The target is a Knr4/Smi1-like domain-containing protein from Paenibacillus.

Target sequence: MEVTNVHIAALEKALNVKFPSKYSEEMEYISKKISSGNKLVLNNGEDSISIKRVLDMDCEKEESIFQVYTEFRDLMKDGSIPIVNAGYDDYICLYFIDRKLPPKVILWCYERSFESIDYAIFPLAETFEEFIDRIEQVDV

Starting minibinder, the parent sequence: LGDFARGFPPARRREFLRRQAAFIAEFRRRLGNVSDEELELADLVIKILFPLEAPRDVAKLDRRLEEFLEEFR

Computed backbone of the complex, before any changes:
Amino acid sequence: MEVTNVHIAALEKALNVKFPSKYSEEMEYISKKISSGNKLVLNNGEDSISIKRVLDMDCEKEESIFQVYTEFRDLMKDGSIPIVNAGYDDYICLYFIDRKLPPKVILWCYERSFESIDYAIFPLAETFEEFIDRIEQVDV
Amino acid sequence: LGDFARGFPPARRREFLRRQAAFIAEFRRRLGNVSDEELELADLVIKILFPLEAPRDVAKLDRRLEEFLEEFR
């Protein structure tokens, strides 16, 4: 058993999903860049989406993947697992259309969810690897 | 973990926490030969499952806990 990230393994078991390979390594790198003062965005063509905070993998931490998931699960599409705060109560989520397949990446917007679940969703990437590749540092 | 039970009546929240603690203790007693890493994983899974399922369907929580326990036999 690979135990380098027991928190992700616990989420995988409890939520019946498989996080992307290298998820913890990639997200720890991003989190470290943010904590060092770098401003990161997701390049999305005409718009860019802020990468404000990587959600903590430890389920016992405030503002963690699990805590945010539990708070908002009834307002999100089934299979959505929040991983990044994009500002305010908007979250970038792994989206598992099929829990046995790799997820897509979406933006979920809290205030839009009161209109409908589908209105709150904005597709971002077809794979986690594409999402990671499009993250860039803003110089200004 | 205390914030995951938010929204429950206080008596029901105390009941869930009691059941969670009892299940964790029983899990550790039954499966004492698992590695430290496996025990840490199991402890975290149990801590996730209780707040995830208990507010919605206690019977489903019980089934999931038993299924998880069987993975370590």

Nothing here was tested in the laboratory: all structures and effects on binding are computed predictions.

What does p.Leu52Gly do to the binder? Leu52, in its second helix, rests against the target's Tyr69 and Arg73, with a backbone hydrogen bond to Arg73.

Result: The substitution is predicted to weaken binding greatly and is dropped. The model can no longer place the binder reliably. Glycine probably both removes a hydrophobic anchor and loosens the helix.

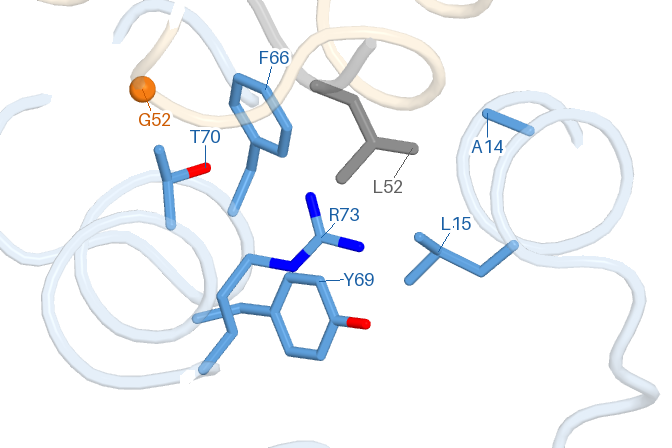
The binder's p.Leu52Gly near target Tyr69 and Arg73, with the old side chain gray, the new residue orange and target residues blue. In every panel, a dashed line is a polar contact in that particular model; the discussion ignores those that don't recur across predictions.

What happens when p.Arg56Glu reverses a charge in a binder loop? Arg56 forms a salt bridge with target Asp74, but also lies against the like-charged Arg73.

Result: The change is predicted to be neutral, and the parent sequence stays. Glu56 makes no lasting target contact. Losing an attraction and a repulsion together may roughly cancel out.

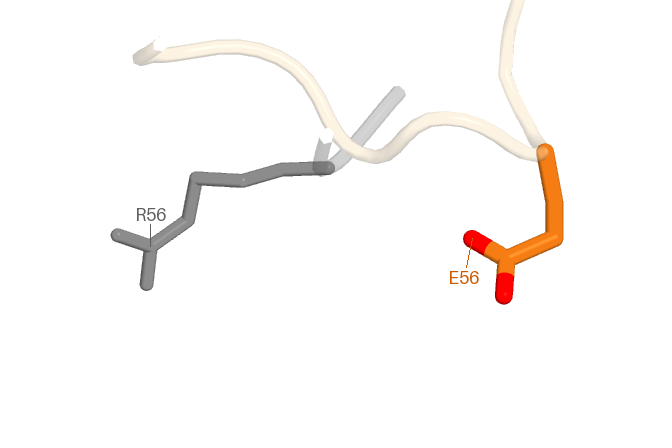
The binder's p.Arg56Glu, with no target residue near enough to draw.

How does p.Leu41Ala fare? Leu41, in the binder's second helix, covers Val6, Ala9 and Ala10 on a target helix.

Result: It is predicted to be strongly deleterious and is discarded. No dependable binding arrangement emerges. Alanine suits a helix, so the likelier problem is that its methyl group cannot cover these small nonpolar residues.

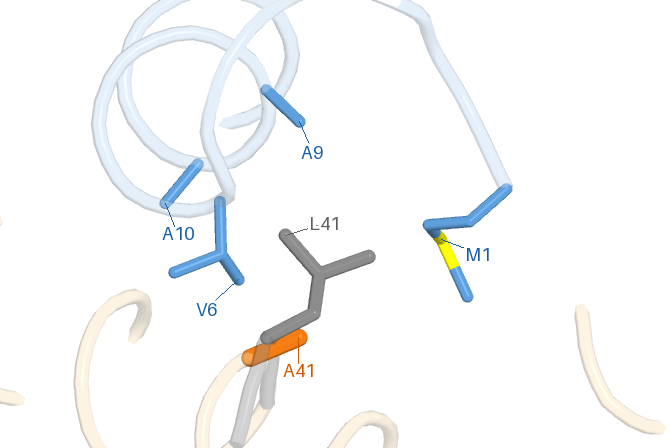
The binder's p.Leu41Ala beside target Val6, Ala9 and Ala10.

What follows from p.Leu44Val + p.Val45Ala + p.Leu52Ile, all in the binder's second helix? Leu44 touches target Val6, His7 and Ala10, Val45 touches Ala10 and Lys13, and Leu52 meets Tyr69 and Arg73.

Result: The design is predicted to weaken binding sharply and is set aside. Its position on the target becomes uncertain. Two side chains shrink and two gain branching next to the backbone, which may spoil both packing and helix, though their shares cannot be separated.

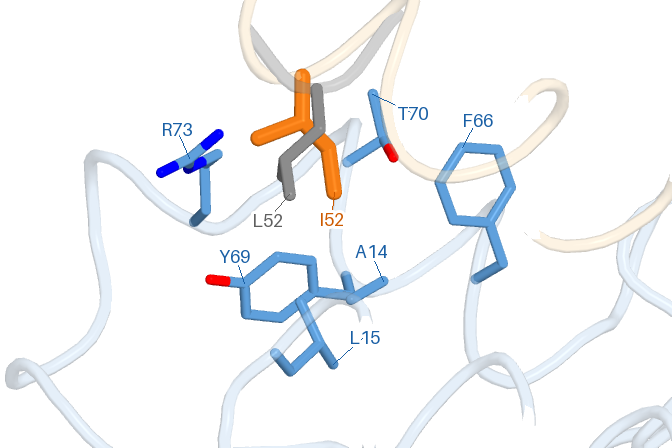
The binder's p.Leu52Ile near target Phe66, Tyr69 and Arg73.

What is the effect of p.Glu40Asn + p.Val45Ile + p.Leu49Lys? Along the same binder helix, Glu40 contacts target Val6, Val45 contacts Ala10 and Lys13, and Leu49 contacts Ala14.

Result: This combination is predicted to be highly deleterious and is not kept. The model finds no convincing complex. A lysine facing nonpolar Ala14, close to the target's Lys13, is a plausible cause, but the other substitutions may contribute.

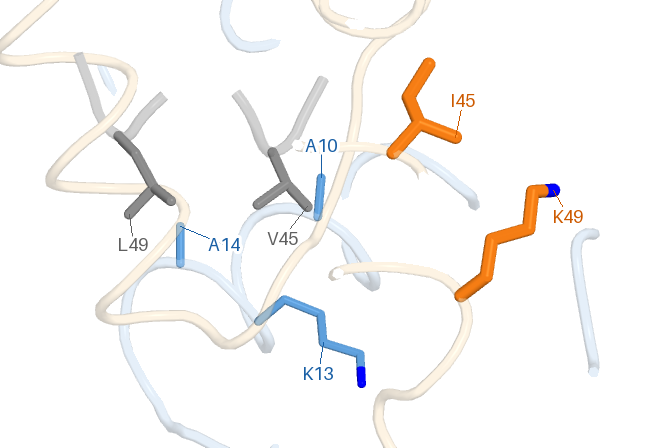
The binder's p.Val45Ile and p.Leu49Lys with target Ala10, Lys13 and Ala14.

What about p.Phe4Arg + p.Gln20Arg? Neither Phe4, in the binder's opening loop, nor Gln20, in its first helix, touches the target consistently.

Result: The pair is predicted to strengthen binding and becomes the parent sequence. Arg4 hydrogen-bonds to the backbone of target Cys59 and lies against Glu60 and Phe66, while Arg20 makes no stable contact. A long cationic side chain reaching this acidic loop is the likelier explanation, although neither substitution is tested alone.

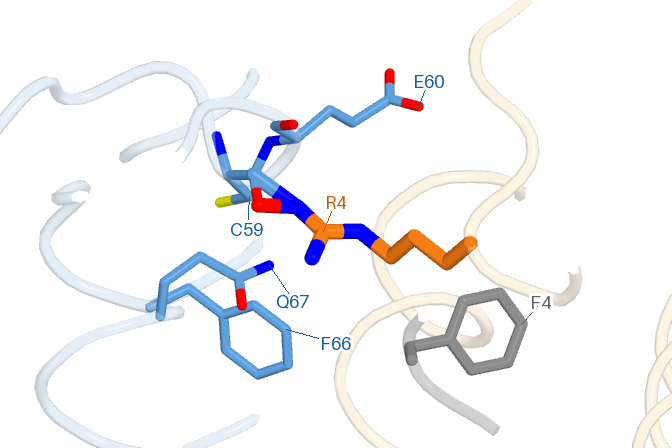
The binder's p.Phe4Arg with target Cys59, Glu60 and Phe66.

How does the binder respond to p.Leu44Pro + p.Lys47Phe in its second helix? Leu44 sits on target Val6, His7 and Ala10, and Lys47 forms a salt bridge with Glu60.

Result: Together they are predicted to weaken binding severely, so both are dropped. The binder has no trustworthy placement. Proline cannot donate a backbone hydrogen bond and may distort the helix, while the effect of Phe47 remains unresolved.

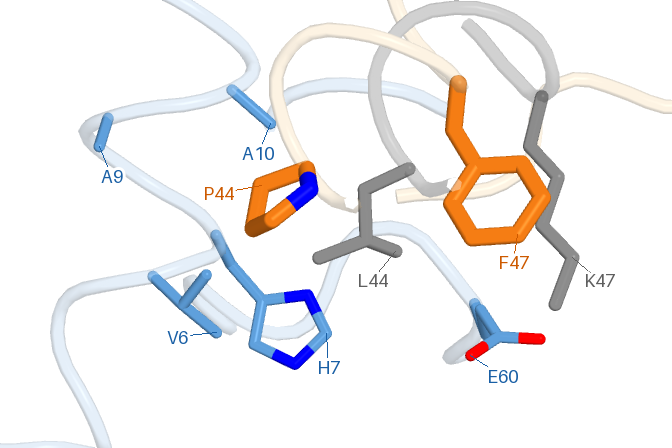
The binder's p.Leu44Pro and p.Lys47Phe near target Val6, His7, Ala10 and Glu60.

What does p.Pro51Val do? Pro51 lies in the binder's second helix, against target Phe66.

Result: It is predicted to be beneficial and joins the parent sequence. Val51 still meets Phe66, and binder Glu53 gains a salt bridge to Arg73. The binder's Arg4, Lys47 and Ile48 lose contacts with Phe66, Glu60 and Cys59, respectively. Valine may give a more regular helix while keeping a compact nonpolar contact.

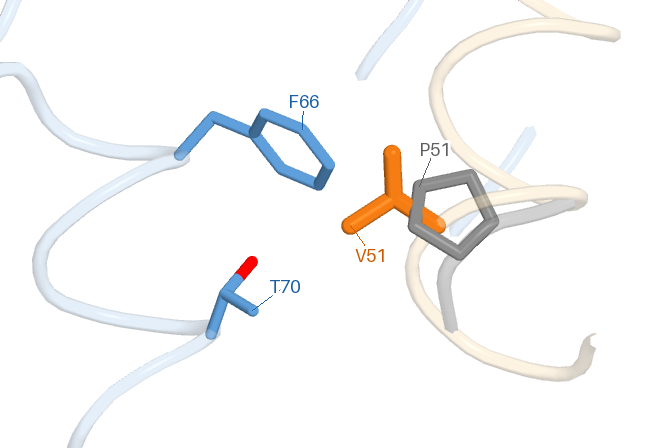
The binder's p.Pro51Val beside target Phe66 and Thr70.

What comes of p.Glu53Lys? Glu53, in the binder's second helix, is paired with target Arg73.

Result: The charge reversal is predicted to weaken binding and is not retained. Lys53 has no persistent target contact, although binder Lys47 regains its salt bridge with Glu60. A positive charge near Arg73 is probably unfavorable.

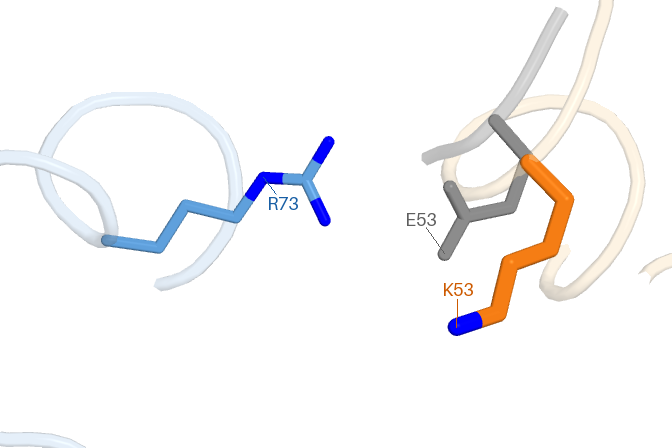
The binder's p.Glu53Lys and target Arg73.

How does p.Asp3Glu + p.Ile48Val compare? Asp3, in the binder's opening loop, has no regular target partner, whereas Ile48, in the second helix, nestles among target Ala10, Leu11, Ala14 and Phe66.

Result: The design is predicted to be strongly deleterious and is abandoned. Glu3 remains unengaged. Val48 touches Ala14, Cys59 and Phe66 but misses Ala10 and Leu11, and salt bridges from binder Arg4 to Glu60 and Glu53 to Arg73 disappear. Valine may be too short here, though Glu3 could share responsibility.

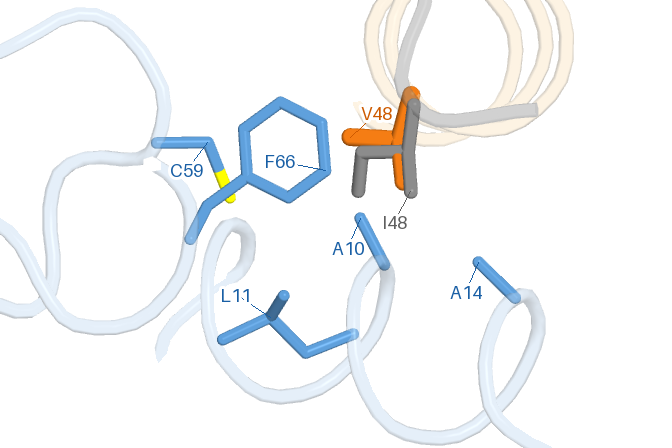
The binder's p.Ile48Val among target Ala10, Leu11, Ala14, Cys59 and Phe66.

What happens with p.Leu41Gln + p.Leu44Tyr? These binder leucines, a helical turn apart, together cover target Val6, His7, Ala9 and Ala10.

Result: They are predicted to weaken binding drastically, and the parent sequence stands. No reliable complex is modelled. A polar amide and a bulky ring may both fit poorly against this largely nonpolar surface.

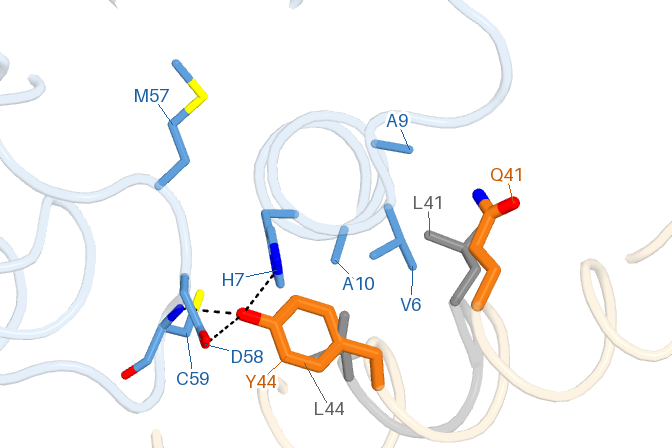
The binder's p.Leu41Gln and p.Leu44Tyr near target Val6, His7, Ala9 and Ala10.

And p.Leu44Met, which changes only the binder residue resting on target Val6, His7 and Ala10?

Result: It is predicted to be deleterious and is left behind. Met44 keeps all three partners, while binder Glu40 loses Val6 and a few contacts form elsewhere. The contacts give no clear explanation, but flexible methionine may fit less snugly than leucine.

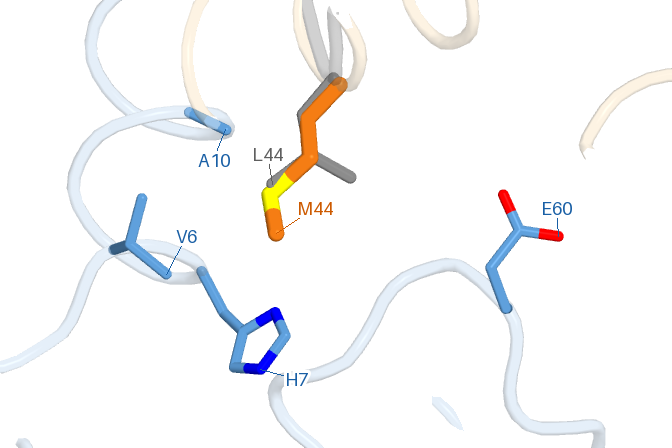
The binder's p.Leu44Met with target Val6, His7 and Ala10.

What does p.Arg4Tyr + p.Leu41Phe bring? The binder's loop residue Arg4 forms a salt bridge with target Glu60, and Leu41 lies on Val6, Ala9 and Ala10.

Result: The pair is predicted to weaken binding greatly and is discarded. Tyr4 makes no lasting contact. Phe41 keeps leucine's partners, but binder Leu52 and Glu53 lose side-chain contacts with Arg73. The missing charge, a ring that shifts the helix, or both could be responsible.

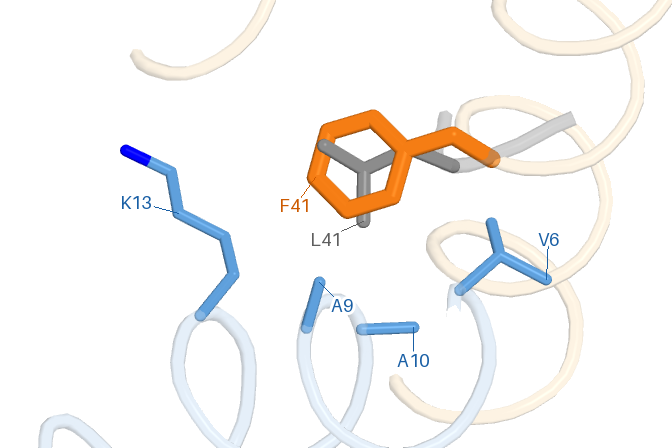
The binder's p.Leu41Phe beside target Val6, Ala9, Ala10 and Lys13.

How does p.Val51Ile + p.Glu53Gln + p.Arg64Ala fare? Binder Val51 touches target Phe66, Glu53 pairs with Arg73, and Arg64, in the third helix, hydrogen-bonds to the backbone of Ala14.

Result: This design is predicted to be highly deleterious and is not adopted. Ile51 stays on Phe66, but Gln53 and Ala64 have no stable partners, and binder Ile48 trades Leu11 for Cys59. Losing the Arg64 hydrogen bond may matter, though no substitution can be singled out.

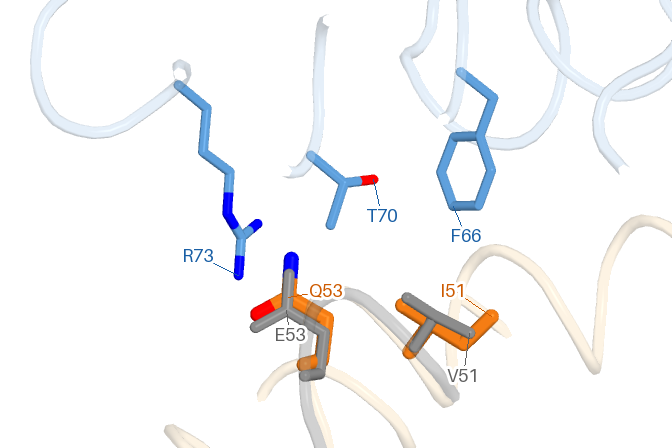
The binder's p.Val51Ile and p.Glu53Gln with target Phe66, Thr70 and Arg73.

What about p.Glu53Tyr, which puts an aromatic ring on the binder in place of the glutamate paired with target Arg73?

Result: The substitution is predicted to strengthen binding and enters the parent sequence. Tyr53 holds no consistent target contact, and binder Lys47 pairs again with Glu60. That pairing also appeared with Lys53, so the contacts do not explain the gain. The salt bridge to Arg73 seems dispensable.

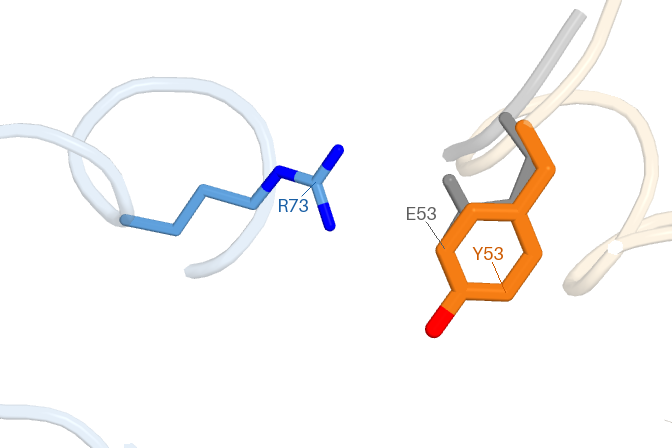
The binder's p.Glu53Tyr and target Arg73.

What follows from p.Phe8Met + p.Arg28Ile + p.Ile48Gln? The binder's Phe8, in a loop, and Arg28, in the first helix, have no regular target contacts. Ile48 touches target Ala10, Leu11, Ala14 and Phe66.

Result: The combination is predicted to weaken binding and is dropped. Met8 and Ile28 remain unengaged, Gln48 meets Ala14, Cys59 and Phe66, and binder Arg4 loses Glu60. The cost could come from these altered contacts or from effects of Met8 and Ile28 on the binder's fold.

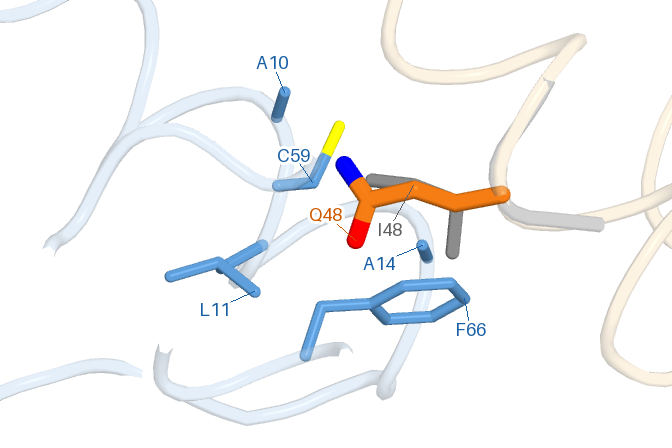
The binder's p.Ile48Gln among target Ala10, Leu11, Ala14, Cys59 and Phe66.

What does p.Glu40Trp do? Glu40, early in the binder's second helix, touches target Val6.

Result: It is predicted to be deleterious and is not kept. Trp40 spreads over Val3, Val6 and His7, so the broader contact does not explain the loss. Perhaps this peripheral position suits a solvated charge better than a large ring.

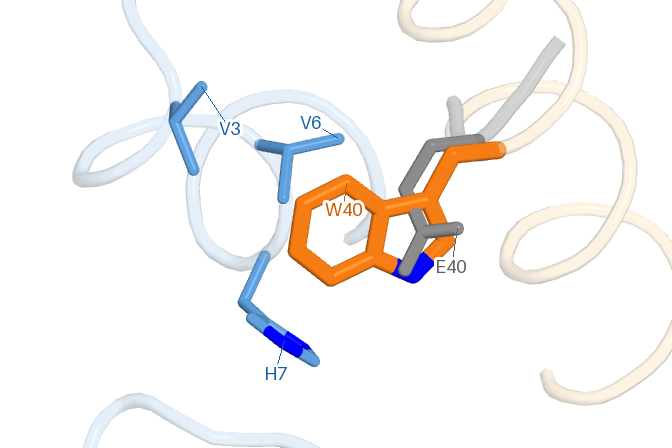
The binder's p.Glu40Trp with target Val3, Val6 and His7.

How does p.Leu31His + p.Lys47Tyr + p.Ile48Gln compare? Leu31, in the binder's first helix, has no regular target partner. Lys47 pairs with target Glu60, and Ile48 contacts Ala10, Leu11, Ala14 and Phe66.

Result: This design is predicted to be beneficial and becomes the parent sequence. His31 makes no lasting contact, Tyr47 rests on Cys59, and Gln48 touches Ala10, Ala14, Cys59 and Phe66. Unlike in the earlier Gln48 design, the Ala10 contact and binder Arg4's salt bridge survive. Glutamine's value may therefore depend on its neighbors, and no single substitution can take the credit.

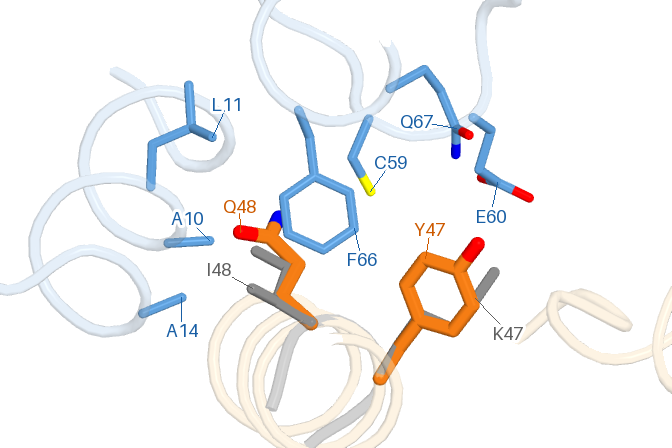
The binder's p.Lys47Tyr and p.Ile48Gln near target Ala10, Ala14, Cys59, Glu60 and Phe66.

What happens with p.Phe72Val? Phe72, in the binder's third helix, does not touch the target consistently.

Result: The substitution is predicted to be neutral and is not carried forward. Val72 is equally unengaged, and small contact gains elsewhere, such as binder Glu71 on target Lys13, bring no clear benefit. This position probably contributes little to the interface.

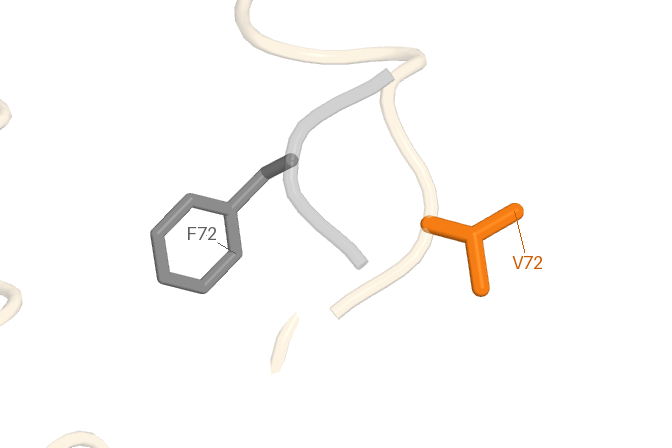
The binder's p.Phe72Val, with no target residue near enough to draw.

The best design overall carries p.Phe4Arg + p.Gln20Arg + p.Leu31His + p.Lys47Tyr + p.Ile48Gln + p.Pro51Val + p.Glu53Tyr. It has a confidently modelled interface and is predicted to bind far better than the starting binder.

Its sequence: LGDRARGFPPARRREFLRRRAAFIAEFRRRHGNVSDEELELADLVIYQLFVLYAPRDVAKLDRRLEEFLEEFR

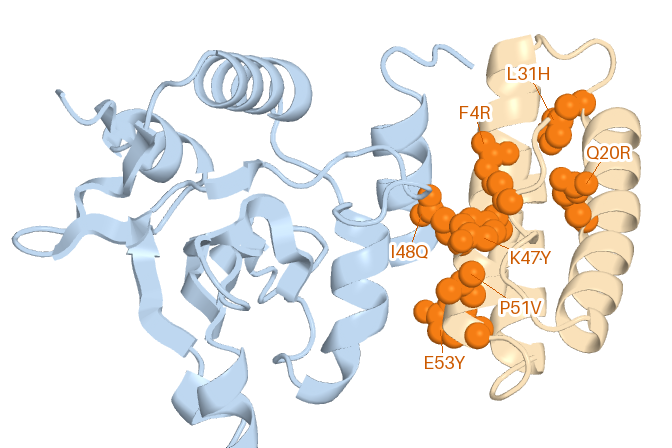
The final complex, with the target pale blue, the binder pale orange and side chains that differ from the start as orange spheres.

So what does this target want from a binder? The predictions favor an intact helix with a closely fitted, mostly nonpolar face. Binder Leu41 and Leu44 cover target Val6, Ala9 and Ala10, while Val45 and Leu49 continue across Lys13 and Ala14. Val51, preferred to proline, meets Phe66, and Leu52 contacts Ala14, Phe66 and Tyr69.

Near the target's Cys59 and Glu60, the predictions favor Arg4 for its reach and charge, and Tyr47 with Gln48, though these gains come only from combined substitutions. At position 53, tyrosine is preferred for unclear reasons. Binder Arg64, which hydrogen-bonds to the target backbone at Lys13 in the best design, is probably worth keeping.

The predictions argue against trimming Leu41 or Leu52, replacing Leu44 even with methionine, placing lysine at 53 and putting tryptophan at 40. Shortening position 48 to valine and introducing proline into the contact helix also look risky.